# Mutations in a minibinder against an iron-molybdenum cofactor biosynthesis domain

A loop proline, lying between an alanine and an arginine, marks the site that a 69-residue minibinder is modelled to cover on the dinitrogenase iron-molybdenum cofactor biosynthesis domain-containing protein of a Deltaproteobacteria bacterium. All structures and binding changes here are computed, and none is confirmed by measurement.

Target: MVGKMSETVVAIPEFNGIVAPRLDCASKIIIAHLQNGQIKDKQELNLNNVNPYQLIGILTEKGVQKVICYHLCRRDWYSLRANGIEVMARISGNVEEILKNLAAGKLSTSNAIPFWRKGTDGICRGKGRSRRGRRGRRWEQD

Starting binder: MRRVLRRVLRIVRRVLRSGESPYKRYHFYENDDGNYVAYYISEEGTVYIFIFLNGRVRKYVISVKEILQ

Co-folded model of the target and the binder:
Amino acid sequence: MVGKMSETVVAIPEFNGIVAPRLDCASKIIIAHLQNGQIKDKQELNLNNVNPYQLIGILTEKGVQKVICYHLCRRDWYSLRANGIEVMARISGNVEEILKNLAAGKLSTSNAIPFWRKGTDGICRGKGRSRRGRRGRRWEQD
Amino acid sequence: MRRVLRRVLRIVRRVLRSGESPYKRYHFYENDDGNYVAYYISEEGTVYIFIFLNGRVRKYVISVKEILQ
Repeated sequence: MVGKMSETVVAIPEFNGIVAPRLDCASKIIIAHLQNGQIKDKQELNLNNVNPYQLIGILTEKGVQKVICYHLCRRDWYSLRANGIEVMARISGNVEEILKNLAAGKLSTSNAIPFWRKGTDGICRGKGRSRRGRRGRRWEQD
Repeated sequence: MRRVLRRVLRIVRRVLRSGESPYKRYHFYENDDGNYVAYYISEEGTVYIFIFLNGRVRKYVISVKEILQ
């Protein structure tokens, strides 16, 4: 008989087995139930015709505690946190591997907040004041 | 769209030939208007490319072998 252990419910925006680059580009989310170091259950949530607010309600109804993602826009980050959902950001790679590592307590996460400030000095080609702005602008300014 | 995709493919080819491991991480580039490009190269040799432009996302899945030919 297994003693009742707390279950961790996580959601990951996914494409072809990997973490999608941002939640707003995903067409589906994997919702996984992790317990006793194992993946106990996984389900797919199709996001076609689901607006951001409907998504938050669905995640809350399903008991999601954490969203694992690479990047988020500011609206999604604040919406998740306002609803008590933790964000684990700057995570990439194979979703199955990530879930296994999380279940085993082996997932190392960045403390970086996937947070953008609109209209800040990091947006244009500034001299070394903004590493993010320099990285984010190069592909479009050519 | 073809211009953006061609530029991304050129960057991916350069990265693949650079001698440093480009695998299992995103290469993510975003501008001020929220448009972005991202690519991810799997260990199995699959390249995923995401182009988000003017509210519309396009996704491409291409093998490393195809890119390097």

The starting binder lays its β-sheet over target Pro21 and nearby Phe15, Ile18, Arg22 and Tyr70. Each trial mutates two binder residues together and is compared with the baseline, the best design so far.

Trial 1. E30R with V61A is predicted to hurt binding. Binder position 30, on strand 1, trades its salt bridge with target Arg22 for bridges to Asp121 and Asp142, while the smaller Ala61, on strand 4, loses target Phe15. The pose shifts, and the new pairings apparently do not compensate.

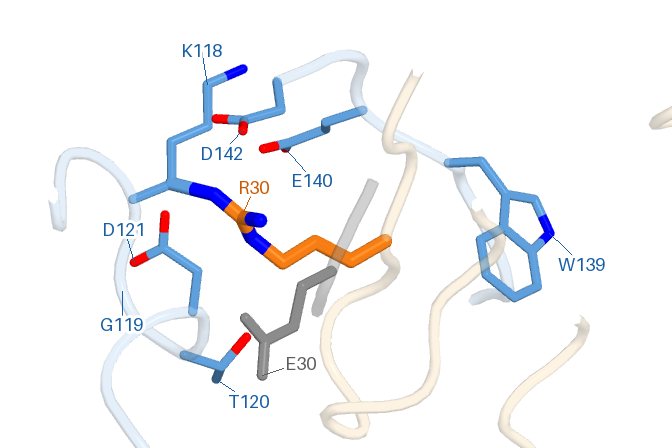
E30R near target Asp121 and Asp142, with the old side chain gray and overlaid on the new pose, the new one orange and target residues blue. These views use one predicted model apiece and draw its polar contacts as dashes; the text goes by what most predictions agree on, which may be fewer bonds.

Trial 2. Y36L with V61M leaves the binder's predicted hold looser. In a different pose, binder Leu36 on strand 2 still meets target Arg22 and adds Arg125, but Met61 loses Phe15. Both a smaller and a longer replacement for binder Val61 have now given up that contact.

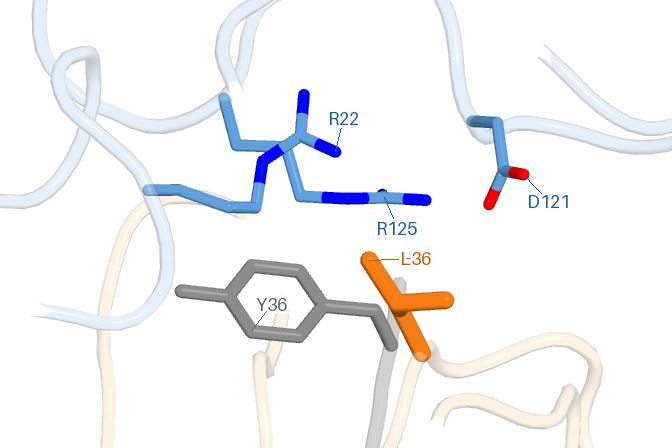
Y36L beside target Arg22, Asp121 and Arg125.

Trial 3. There is reason to expect that F28Y with Y48F makes binding stronger. The pose shifts, and binder Tyr28 on strand 1 leaves target Pro21, keeps Tyr70 and His71, and hydrogen-bonds to Arg22. Binder Phe48 on strand 3 drops target Asn16 but retains Phe15 and Ile18. A hydroxyl plausibly suits the polar neighborhood better than the hydrophobic one. Both mutations enter the baseline.

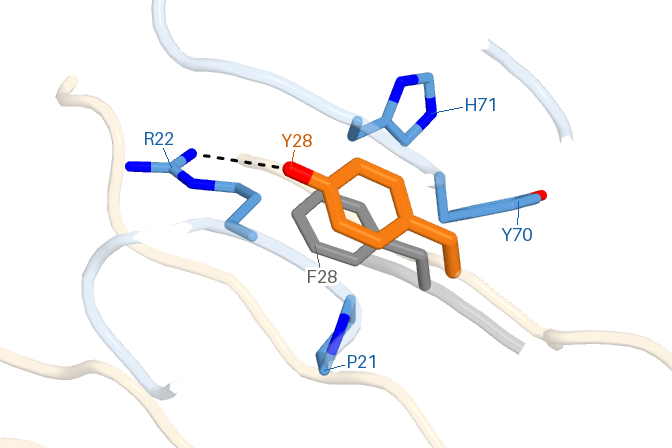
F28Y among target Pro21, Arg22, Tyr70 and His71.

Trial 4. The Y26I, K59M variant is expected to bind far less tightly than the baseline. Binder loop residue 26 loses target Ala20 and its hydrogen bond to the Val19 backbone, though its own backbone now bonds to Ser92. On strand 4, binder Met59 cannot replace lysine's hydrogen bond to the target Cys25 backbone. The pose shifts, and either loss could contribute.

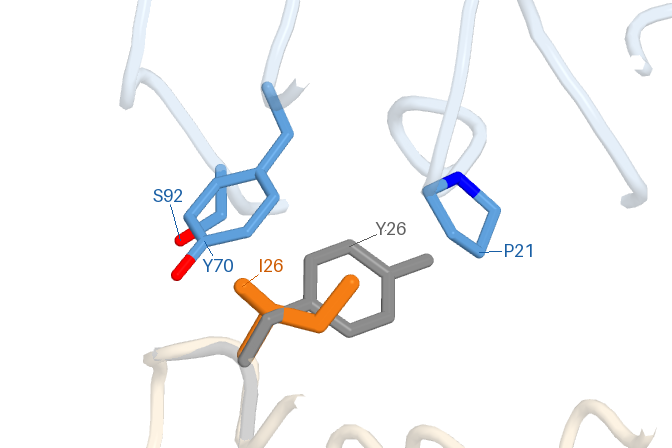
Y26I beside target Pro21, Tyr70 and Ser92.

Trial 5. For the N35V, N54D variant, predicted affinity declines. Neither binder position, on strand 2 and in a loop respectively, has a steady target contact before or after. The pose changes, but the contacts do not explain the result.

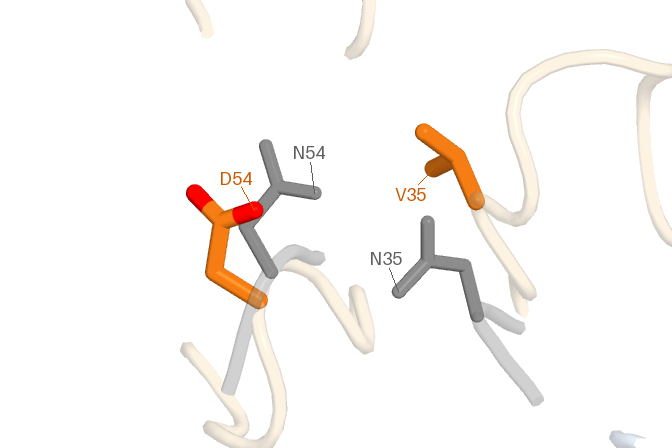
N35V and N54D, with no target residue close enough to draw.

Trial 6. K24Y with Y26E appears, by computation, to hurt binding badly. No reliable pose emerges. Binder Lys24 only grazed target Ser92, whereas Tyr26 lay against Ala20, Pro21 and Tyr70, so a charge on that largely nonpolar patch is the likelier cause.

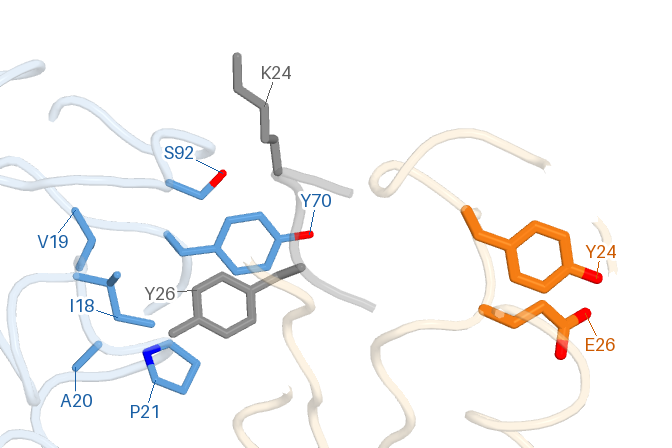
Y26E and K24Y laid onto the earlier pose, near target Pro21, Tyr70 and Ser92.

Trial 7. R58E with I62G tightens the modelled hold. Neither strand 4 position had a steady contact; in the new, different pose, binder Glu58 brushes target Arg137 and Gly62 brushes Trp139. Replacing a positive charge with a negative one may suit the target's arginine-rich tail, but such faint contacts do not settle the cause. Both mutations are carried forward.

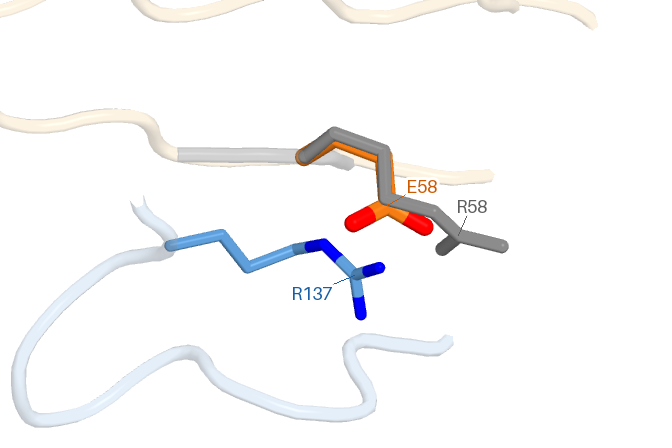
R58E near target Arg137.

Trial 8. I49S with F52I is expected to make binding much weaker. In the baseline, binder Ile49 rests on target Trp139 and Phe52 on Arg125. The variant has no dependable pose, perhaps because both mutations remove nonpolar surface from strand 3.

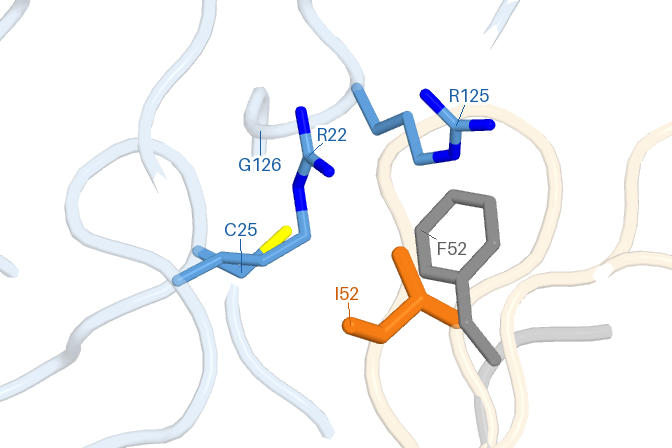
F52I with target Arg22, Cys25, Arg125 and Gly126.

Trial 9. The E30Q, S63L variant is predicted to bind far less tightly. Neutral Gln30 escapes the like charge of target Asp121 but forfeits the binder's salt bridge to Arg125. Binder Leu63 on strand 4 loses only a faint touch on target Trp139. The pose shifts and binder Tyr28 no longer lies against target Arg22; the missing charge is a plausible cause.

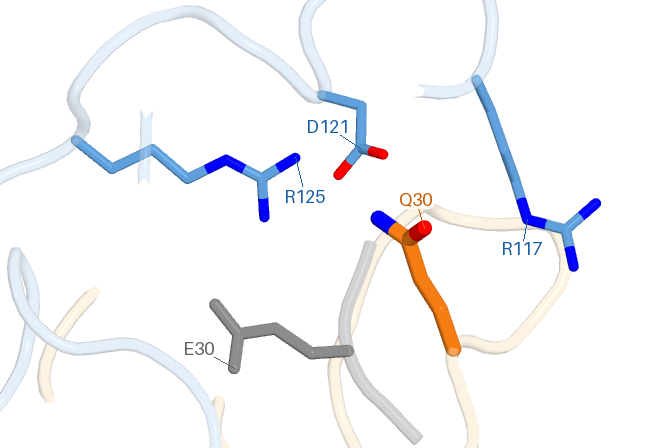
E30Q near target Arg117, Asp121 and Arg125.

Trial 10. With Y26V and F50Y, computed affinity falls sharply. No pose can be assigned with confidence. Valine is probably too short to cover the patch under binder Tyr26, while binder position 50 on strand 3 brings a hydroxyl to nonpolar target Phe15 and Pro21.

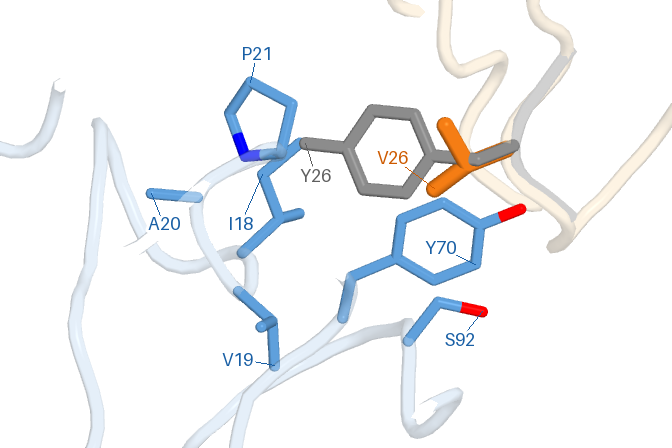
Y26V laid onto the earlier pose, near target Ala20, Pro21 and Tyr70.

Trial 11. Y26M with V57I is predicted to help binding. Binder Met26 gives up the hydrogen bond to target Val19, stays on Pro21 and Tyr70, and bonds through its backbone to Ser92. On strand 4, binder Ile57 turns a glancing contact into a backbone hydrogen bond with target Arg129, and Glu30 gains bonds to target Thr120 and Asp121. Isoleucine at 26 made similar contacts in trial 4, so methionine's flexibility or the partner mutations may explain the difference. Both mutations join the baseline.

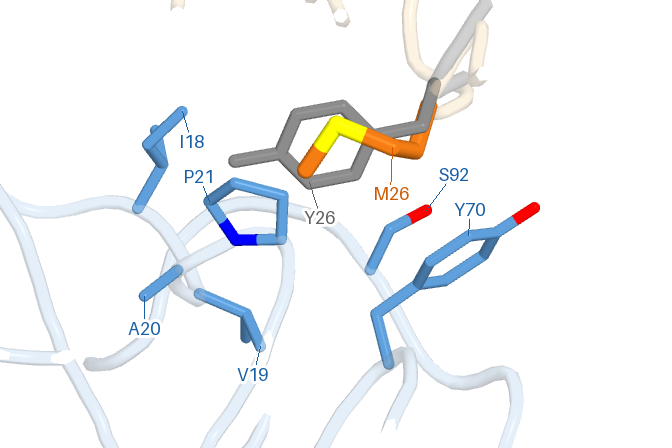
Y26M beside target Val19, Pro21, Tyr70 and Ser92.

Trial 12. R56E with E58R leaves the predicted hold about as it was. Binder Arg58 loses the salt bridge to target Arg137 and now faces it with a like charge, but pairs with Asp142. Binder Glu56, also on strand 4, only skims target Arg129 and Ser130. The exchanges may cancel, suggesting that Glu58 is replaceable. The baseline stays.

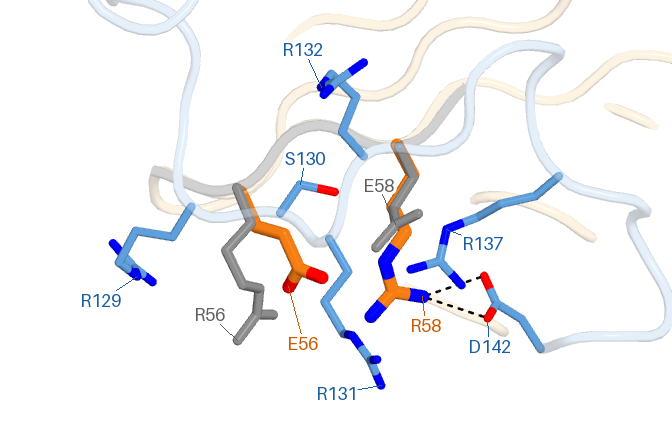
E58R and R56E near target Arg129, Arg137 and Asp142.

Trial 13. There is reason to expect that R25T with F48Q weakens binding. Binder loop position 25 hardly reaches target Ser92 either way. Binder Gln48 keeps target Phe15 and Ile18 and adds a hydrogen bond to the Asn16 backbone, yet an amide probably serves this hydrophobic patch less well than a ring.

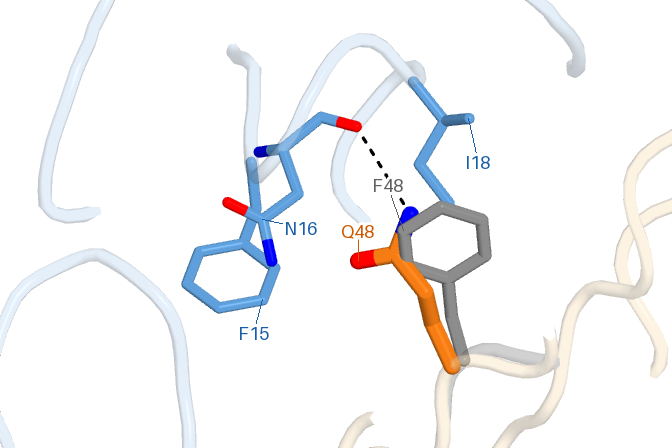
F48Q against target Phe15, Asn16 and Ile18.

Trial 14. The M26Q, G62D variant is expected to bind much less tightly. It yields no reliable pose. Glutamine roughly matches methionine in length but brings a polar group to target Pro21 and Tyr70. Aspartate adds charge where binder Gly62 grazed target Trp139, and may also contribute.

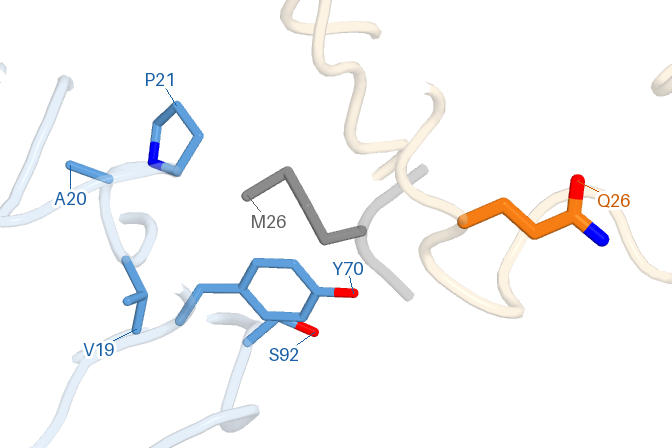
M26Q laid onto the earlier pose, near target Pro21, Tyr70 and Ser92.

Trial 15. For M26W with E30H, predicted affinity drops steeply. Binder Trp26 keeps methionine's contacts and adds target Ile18, Ala20 and a bond to the Val19 backbone. Binder His30, however, loses the salt bridges to target Arg22 and Arg125 and moves toward Lys118 as the pose shifts. The lost acid is the likelier cause, though tryptophan's bulk could matter.

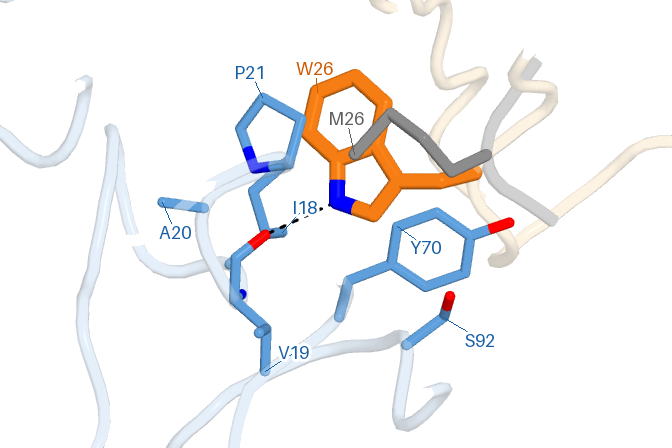
M26W among target Ile18, Val19, Ala20, Pro21, Tyr70 and Ser92.

Trial 16. Y36H with K59R is computed to hurt binding greatly. The smaller binder His36 keeps target Arg22 but loses Cys25. Binder Arg59 stays on target Phe15 and exchanges a hydrogen bond to Ser27 for one to the Cys25 backbone. Binder bonds to target Thr120, Asp121 and Arg129 also disappear, suggesting a fit that even similar residues disturb.

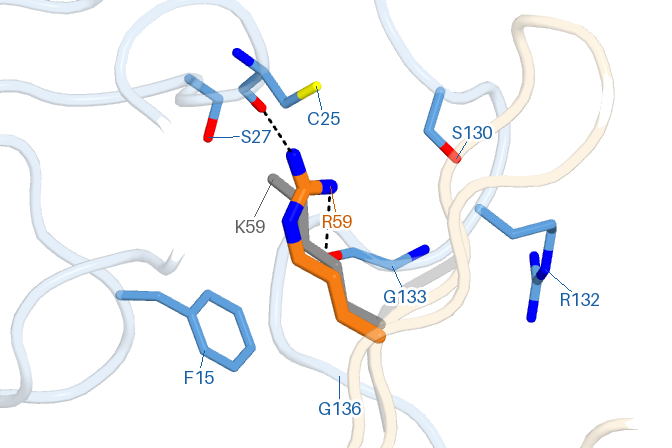
K59R near target Phe15, Cys25, Ser27 and Gly133.

Trial 17. D32T with D33L leaves the modelled hold essentially unchanged. Both binder loop positions merely skirt target Thr120 before and after, which probably explains the tolerance. The baseline is retained.

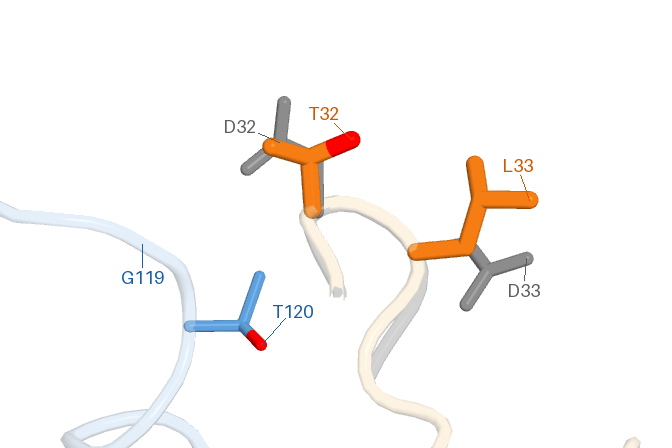
D32T and D33L near target Gly119 and Thr120.

Trial 18. V47T with F50P is expected to make binding far weaker. No trustworthy pose results. Binder Phe50 covered target Phe15, Ile18 and Pro21; proline removes that ring and probably disrupts strand 3. Threonine also adds polarity where binder Val47 met target Trp139.

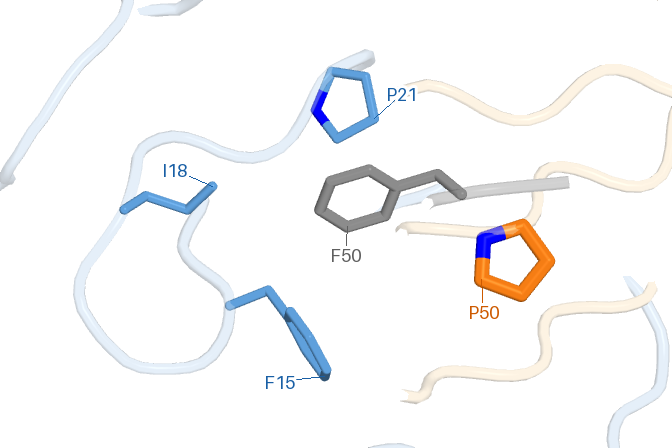
F50P laid onto the earlier pose, near target Phe15, Ile18 and Pro21.

Trial 19. The L9F, F48V variant is predicted to bind far less tightly. Binder Phe9 on helix 1 still meets target Trp139, but the short Val48 loses Ile18. As the pose shifts, binder Met26 leaves target Tyr70 and Ser92, and Tyr28 loses its bond to Arg22. The smaller residue at 48 is a plausible cause.

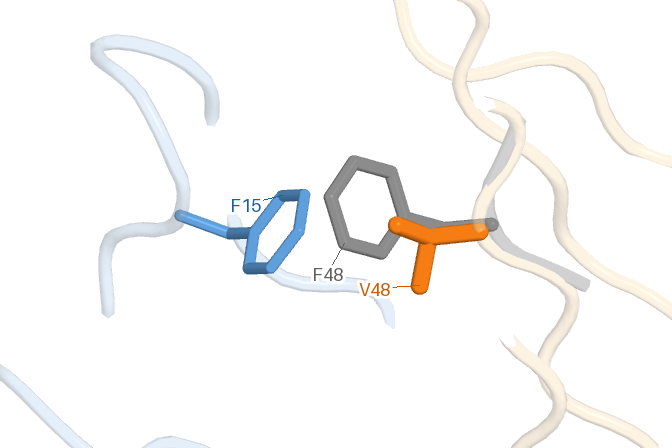
F48V beside target Phe15.

The best design is the trial 11 variant, carrying Y26M, F28Y, Y48F, V57I, R58E and I62G. It is predicted to bind far better than the starting binder, with a confidently modelled interface.

Final binder: MRRVLRRVLRIVRRVLRSGESPYKRMHYYENDDGNYVAYYISEEGTVFIFIFLNGRIEKYVGSVKEILQ

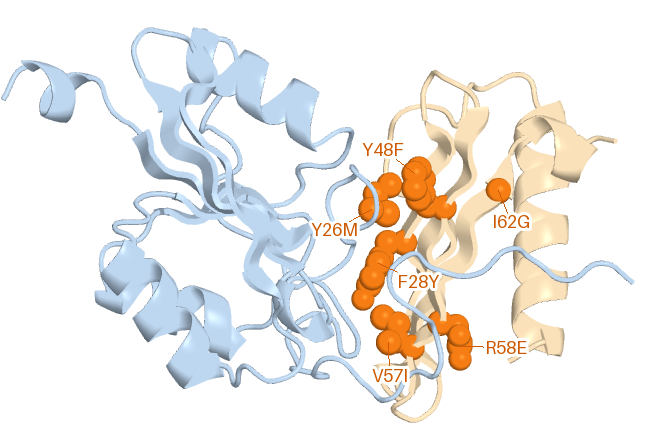
The final complex, with the target pale blue, the binder pale orange and side chains that differ from the start as orange spheres.

Because mutations came in pairs, individual preferences remain inferences. The predictions favor nonpolar cover over target Phe15, Ile18, Pro21 and Tyr70: phenylalanine at binder 48 and 50, methionine or tyrosine at 26, and valine at 61. Around target Arg22, Cys25 and Arg125, they favor binder Tyr28 for hydrogen bonding, Glu30 for salt bridges, and rings at 36 and 52, specifically tyrosine and phenylalanine. Along the target's tail, binder strand 4 supplies backbone hydrogen bonds to Arg129 and Arg137, with lysine preferred at 59, while binder Leu5, Leu9, Val47, Ile49, Tyr60 and Ile67 surround target Trp139.

The predictions disfavor polar or β-branched residues at binder 26, loss of the acid at 30, smaller or polar replacements on strand 3, and proline within that strand. Binder positions 32 and 33, and the paired charges at 56 and 58, appear more tolerant.